The surface we are looking at belongs to the human protein C11orf68. A helix near the start of the chain, part of another helix and a later stretch of helix and loop together form a patch of methionines and aromatic residues, bordered by charged side chains.

Here is the target: EDGFTAEHLAAEAMAADMDPWLVFDARTTPATELDAWLAKYPPSQVTRYGDPGSPNSEPVGWIAVYGQGYSPNSGDVQGLQAAWEALQTSGRPITPGTLRQLAITHHVLSGKWLMHLAPGFKLDHAWAGIARAVVEGQLQVAKVSPRAKEGGRQVICVYTDDFTDRLGVLEADSAIRAAGIKCLLTYKPDVYTYLGIYRANRWHLCPTLYESRFQLGGSARGSRVLDRANNVELT

And here is the starting design, a helical minibinder of 105 residues: TEDEVRKLFEKLIKLFERAMKRVEELLKKAEEAAKNGDTETAEKYLLEAKYLALKARLIIYILKELAEETGNEEFKRMAEEAKRIIEEAEKRLKEVEEKVKEARS

Predicted starting complex, target first:
Amino acid sequence: EDGFTAEHLAAEAMAADMDPWLVFDARTTPATELDAWLAKYPPSQVTRYGDPGSPNSEPVGWIAVYGQGYSPNSGDVQGLQAAWEALQTSGRPITPGTLRQLAITHHVLSGKWLMHLAPGFKLDHAWAGIARAVVEGQLQVAKVSPRAKEGGRQVICVYTDDFTDRLGVLEADSAIRAAGIKCLLTYKPDVYTYLGIYRANRWHLCPTLYESRFQLGGSARGSRVLDRANNVELT
Amino acid sequence: TEDEVRKLFEKLIKLFERAMKRVEELLKKAEEAAKNGDTETAEKYLLEAKYLALKARLIIYILKELAEETGNEEFKRMAEEAKRIIEEAEKRLKEVEEKVKEARS
Repeated sequence: EDGFTAEHLAAEAMAADMDPWLVFDARTTPATELDAWLAKYPPSQVTRYGDPGSPNSEPVGWIAVYGQGYSPNSGDVQGLQAAWEALQTSGRPITPGTLRQLAITHHVLSGKWLMHLAPGFKLDHAWAGIARAVVEGQLQVAKVSPRAKEGGRQVICVYTDDFTDRLGVLEADSAIRAAGIKCLLTYKPDVYTYLGIYRANRWHLCPTLYESRFQLGGSARGSRVLDRANNVELT
Repeated sequence: TEDEVRKLFEKLIKLFERAMKRVEELLKKAEEAAKNGDTETAEKYLLEAKYLALKARLIIYILKELAEETGNEEFKRMAEEAKRIIEEAEKRLKEVEEKVKEARS
């Protein structure tokens, strides 16, 4: 192993960002068309580069659903990046609190719950549940990776507006669980992504802020959510 | 190994070049739409160009980290050249943004 697994994954993600996406946009498409769209483009059958027998003939970077209330807002990412560059040369300590303050100052507050599932019925069913939750307004935006040629795990990303709003993040977790999803979820603020800070970084920062684990039969929420930075259960 | 890092570095450079080419294409389309009075289309192209430029900056951060970890002077020079290219593209992005704003008025 070359020790650069995170960098290879980041490169692959960047390439996917630049290829075409398949999008169901509830702002312009009636909700009644969702089920047909989901049946046409199950993520376990939409291939990254297109092949015989798939529903797509061209490369697909991501499959996405935008909710009725989705309003793109990347914040002041250019200012964030400039401040980050200045901070690195300043000699000041770089901590999770530093990243949080940069995100707040520059209004780069979005983040995402992530789940990884193997191709097949379970993935397609989970995606359909998430997509319906987005169109119905319980979630705002979600995307899922297409099927890779090797058939490795695919990722569903469910976005939230503000990683500092713990109630909002927990409400999104609850909506995901209400869609019947029981796998491990991890939450990553977008500020880490925009600054290129991955798990193996020289500042020893942890990009995963929260973990959510399904909990059968005990909790009103149906999950346990752990704050990874403070080792504190939020539920 | 050095060969594995070099391959990753070259892959990232190609992604950066791809992103910069598309940014320039989008900026030209934004200028053209603005000249034709279609400011909504011009603004859509401009937003996409901004998004890609931000992604290209992420590639540069990875390139710099790889150059520092290896101590490779050629990688350092290539990362600095990529930084110069993105800075120039960001200046052009601001220029096109002003043209789109003028077309709206």

Every structure and outcome I describe was predicted by computer, and none was measured.

At the start, the binder's helix 1 ran along the target from F4 to D19. Helix 2 covered target M14, V77, Y194 and L195, and formed salt bridges with target D17, E85 and R202. A script chose mutations in the binder, and each mutant was compared with the parent sequence, meaning the best design up to that point.

The first mutant changed L to E at position 47 and Y to W at position 51, and it slightly outperformed the starting design in silico. Both positions lay on helix 2. Position 47 had no lasting target contact either way, but the larger tryptophan rested against target D17, which the tyrosine had only grazed. That may have helped, although the mutations were not tested separately. This became the parent sequence.

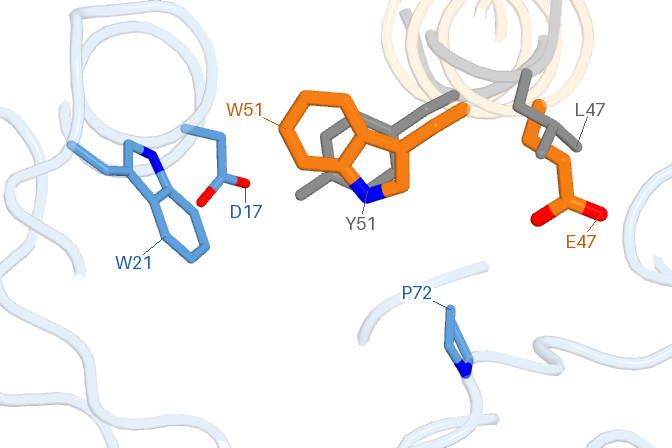
Y to W at position 51 and L to E at position 47, with old side chains in gray, new ones in orange, and target D17, W21 and P72 in blue. The close-ups each come from a single predicted structure, whose polar contacts are dashed; the text follows the consensus of the predictions, so the two can differ.

Next came L to M at position 15 with W to Y at position 51, a pair that was less likely to bind, by the model. On helix 1, the leucine had covered target A11, A15 and M18, whereas the methionine lay against target M14 and A15. Binder R18 lost its hold on target M18. The tyrosine's new hydrogen bond to the backbone of target D17 apparently did not compensate, and the parent sequence stayed.

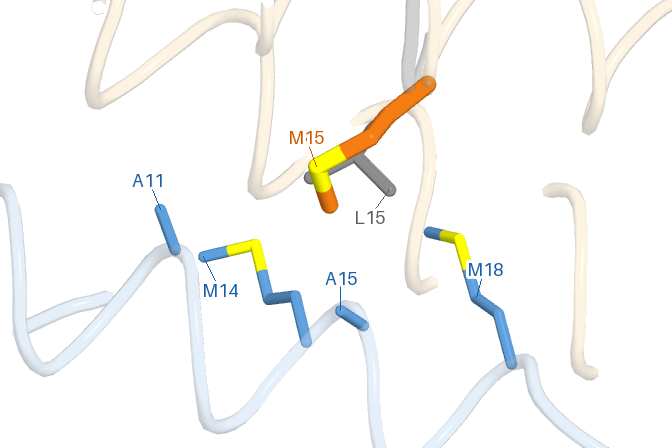
L to M at position 15, beside target A11, M14, A15 and M18.

Combining W to Y at position 51 with E to L at position 65 was predicted to be slightly damaging. On helix 2, position 65 gave up its salt bridge with target R202 and put a hydrocarbon against target E7, plausibly a poor partner for a charged residue. The tyrosine only brushed target D17. Neither mutation was kept.

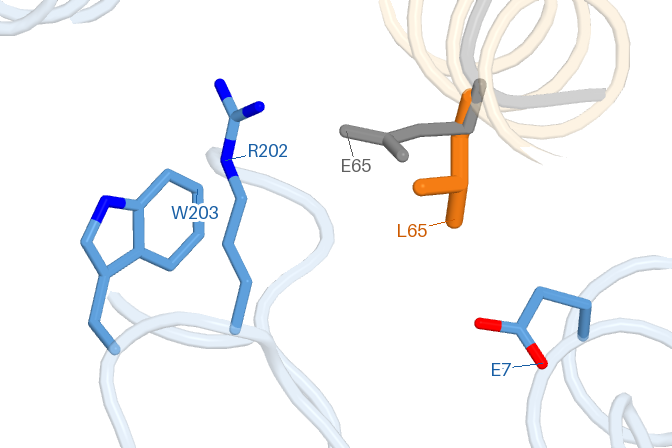
E to L at position 65, with target E7, R202 and W203.

With K to L at position 50 and W to Y at position 51, the design underperformed in silico and was set aside. The lysine, on helix 2, had made no stable target contact, and the leucine scarcely reached target Q78. Position 51 again loosened against target D17. These small changes did not clearly explain the result.

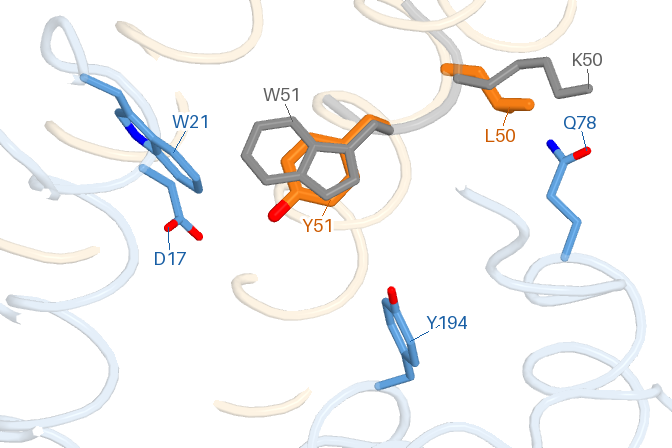
W to Y at position 51 and K to L at position 50, with target D17, W21, Q78 and Y194.

Another mutant brought together L to M at position 15, W to Y at position 51 and E to L at position 65. By the model, it was far less likely to bind. Position 15 again left target A11, and the salt bridges from binder E65 to target R202 and binder R57 to target E85 disappeared. The losses may have compounded, even though the tyrosine now leaned on target D17 and W21. The parent sequence was retained.

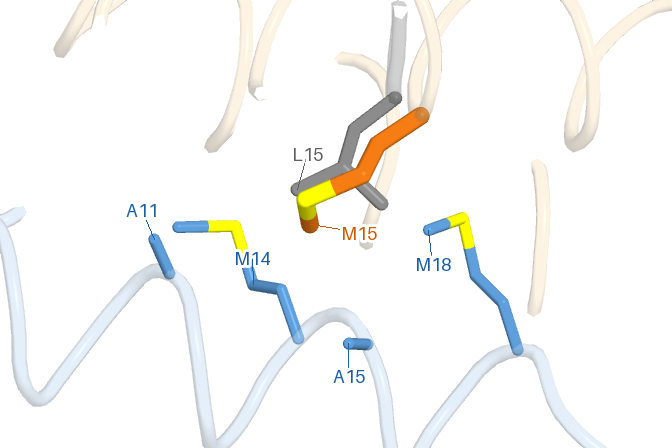
L to M at position 15 in this combination, with target A11, M14, A15 and M18.

Then came L to I at position 54, L to I at position 58 and E to L at position 90. This mutant outperformed the parent sequence in silico by a wide margin. On helix 2, position 54 extended its contact from target V77 to target Q78 and Q81, with a backbone hydrogen bond to the latter. Position 58 kept target M14 and Y194 but let go of target L195. Position 90, on helix 3, only skimmed target Q78 before and after. Isoleucine branches closer to the backbone than leucine, and that shape may have seated helix 2 better. All three mutations were carried forward, and in this new parent sequence binder W51 lay against target S74, V77 and Y194 instead of D17.

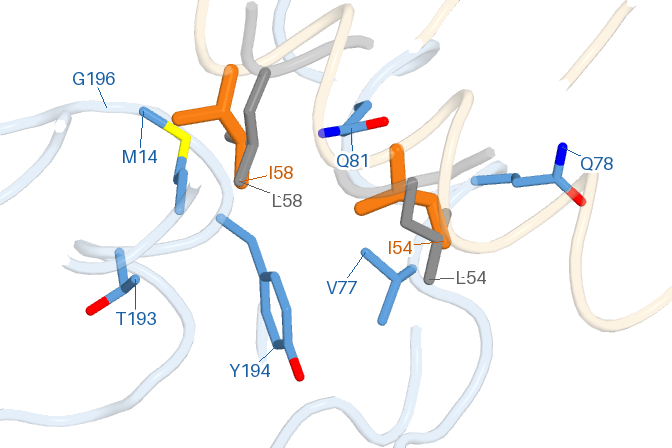
L to I at positions 58 and 54, with target M14, V77, Q78, Q81 and Y194.

Changing W to Y at position 51 and L to E at position 90 was predicted to be tolerated, with no real gain or loss. The tyrosine gave up the tryptophan's packing and just grazed target D17, while the glutamate made no lasting target contact. Notice that the isoleucines held their advantage without binder L90, which suggests that one or both drove the earlier gain. The parent sequence stood.

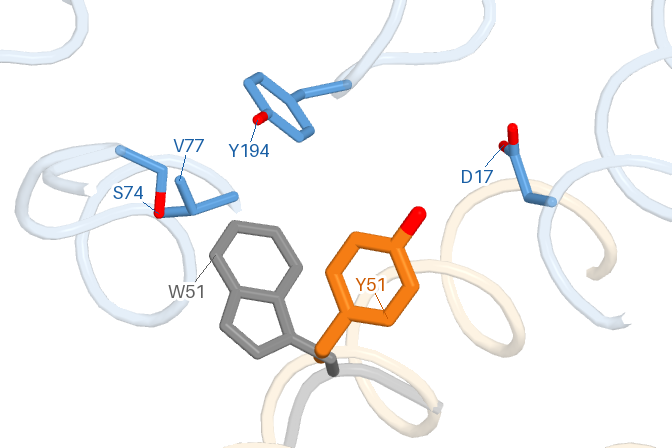
W to Y at position 51, with target D17, S74, V77 and Y194.

The same pair, W to Y at position 51 and L to E at position 90, was then joined by E to A at position 69. The modelled outcome was about level with the parent sequence, which stayed. Near the end of helix 2, alanine still touched target F4 as glutamate had, so that contact seemed not to need a charge.

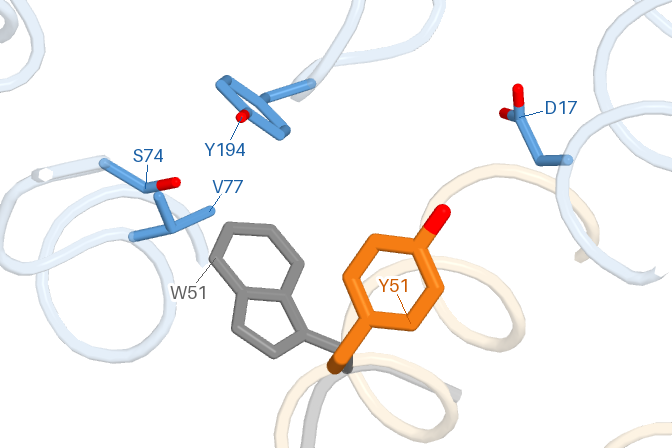
W to Y at position 51 in this mutant, beside target D17, S74, V77 and Y194.

A mutant with L to I at position 8, W to Y at position 51 and L to E at position 90 slightly underperformed in silico and was dropped. Since the latter pair had been neutral, suspicion fell on position 8 in helix 1. Both side chains there touched target F4, E7 and H8, but binder L15 lost target M14 and binder I62 lost target E7. Here the change in branching may have disturbed nearby packing.

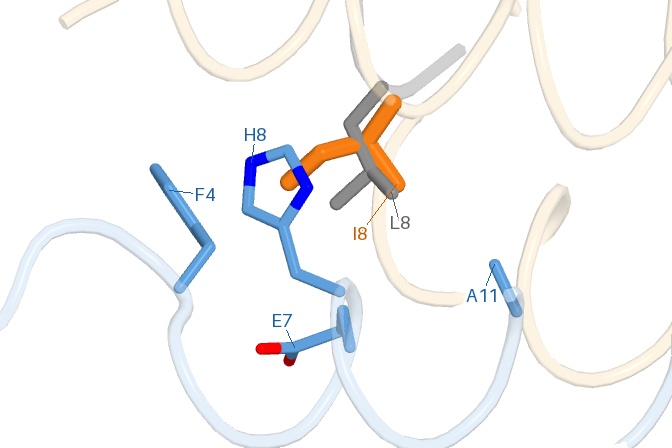
L to I at position 8, with target F4, E7, H8 and A11.

Putting E to Q at position 65 alongside W to Y at position 51 and L to E at position 90 left the design about as likely to bind, by the model. Glutamine replaced the salt bridge to target R202 with hydrogen bonds to target E7 and the backbone of target A200, perhaps an even trade. Nothing was carried forward.

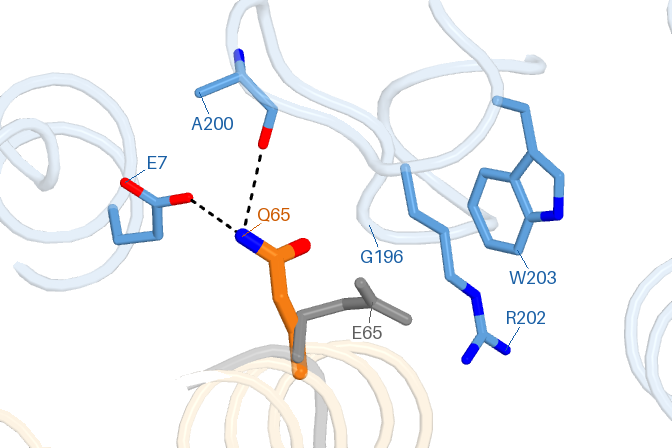
E to Q at position 65, with target E7, G196, A200, R202 and W203.

The next mutant carried A to M at position 19, K to E at position 64, L to M at position 66, E to Q at position 69 and R to E at position 92. Together they were predicted to be slightly advantageous. On helix 1, the methionine at 19 reached target M14 and M18, where alanine had hardly touched the latter. On helix 2, position 64 had been free of the target and now made a backbone hydrogen bond with target R202. Positions 66 and 69 stayed on target F4, and the glutamine added a hydrogen bond to the backbone of target A200. Position 92, on helix 3, remained outside the interface. Fuller packing and the new hydrogen bonds could each have contributed, but no mutation was isolated. All five entered the parent sequence.

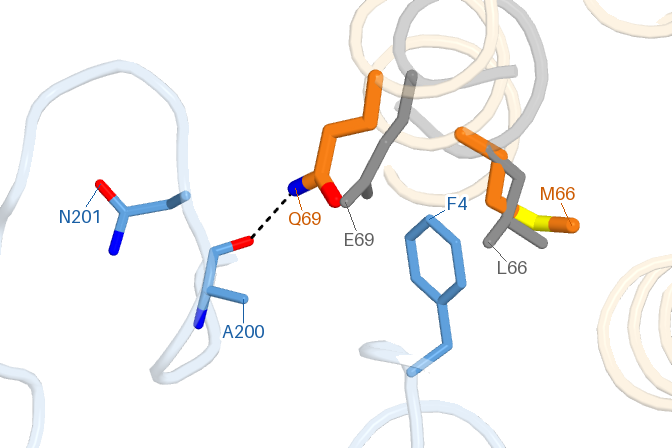
E to Q at position 69 and L to M at position 66, with target F4, A200 and N201.

A to V at position 56 with A to L at position 82 made little difference in silico. These positions, on helices 2 and 3, had no stable target contact before or after. The extra bulk seemed to be accommodated, but it was not kept.

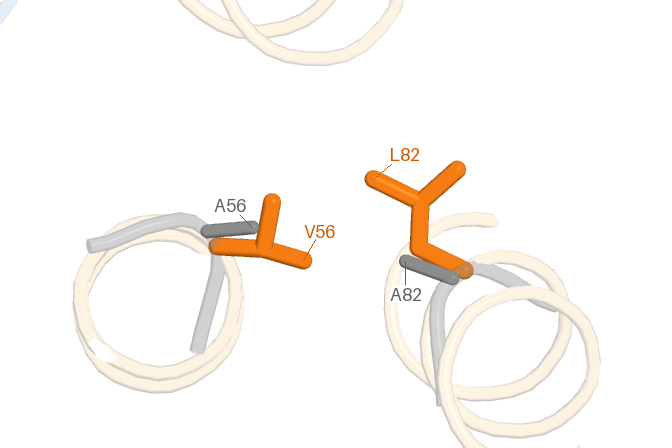
A to V at position 56 and A to L at position 82, with no target residue near enough to draw.

On its own, E to Q at position 65 was predicted to be tolerated, without improvement. The residue stayed against target N201, and exchanged its salt bridge and backbone hydrogen bond with target R202 for a hydrogen bond to the backbone of target A200. A neutral polar group apparently sufficed. The parent sequence kept its glutamate.

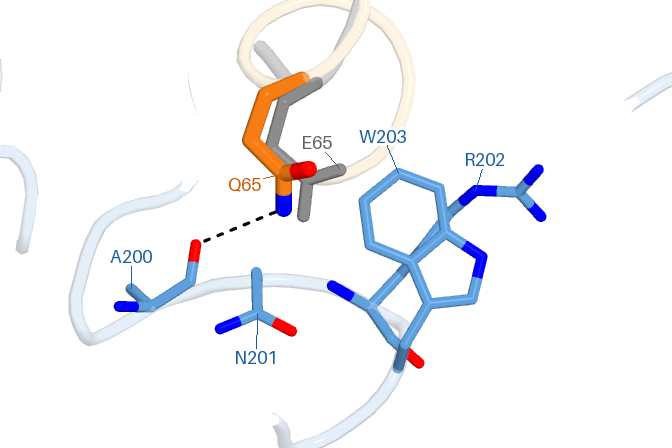
E to Q at position 65, with target A200, N201, R202 and W203.

With V to M at position 5, R to Y at position 18 and K to H at position 55, the design roughly matched the parent sequence in silico and did not replace it. On helix 1, position 5 stayed on target F4, while position 18 kept target M18 but lost its salt bridge to target D19. On helix 2, histidine traded the lysine's salt bridge with target D17 for contact with target M14. Added packing may have offset the lost charge pairs, or those pairs may have contributed little.

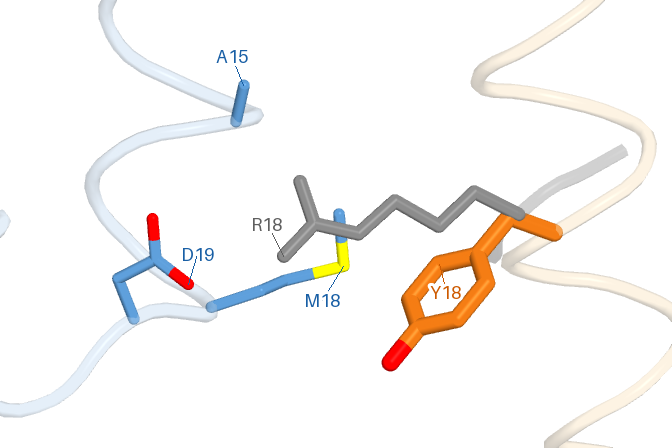
R to Y at position 18, with target A15, M18 and D19.

The best design overall was therefore the one that added the mutations at 19, 64, 66, 69 and 92 to those at 47, 51, 54, 58 and 90. By the model, it was far more likely to bind than the starting design, and its interface was predicted with confidence.

Here is its sequence: TEDEVRKLFEKLIKLFERMMKRVEELLKKAEEAAKNGDTETAEKYLEEAKWLAIKARIIIYILEEMAEQTGNEEFKRMAEEAKRIIEEALKELKEVEEKVKEARS

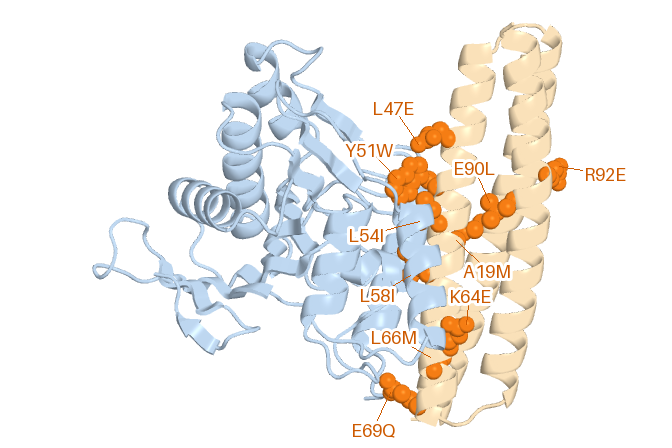
The whole final complex, with the target in pale blue, the binder in pale orange and the side chains that differ from the start as orange spheres.

So what did this target want from a binder? Above all, the predictions favored well-fitted hydrophobic side chains in the middle of helix 2, with isoleucines at 54 and 58, tested only together, against target V77, M14 and Y194. Nearby, binder R57 and Y61 engaged target Q81 and E85, though neither was varied. On helix 1, the predictions leaned toward leucines at 8 and 15, along the target from F4 to A15. Methionine at 19, against target M14 and M18, belonged to a favorable group, as did methionine at 66 and glutamine at 69 around target F4. Position 65 appeared to suit a polar residue, either glutamate or glutamine, facing the target loop from A200 to R202.

The predictions were more forgiving about the salt bridges to target D17 and D19, and about tryptophan versus tyrosine at 51 once the isoleucines were present. They argued for avoiding methionine at 15 and leucine at 65, especially together, and for caution with leucine at 50 and isoleucine at 8, bearing in mind that each was tested alongside other mutations.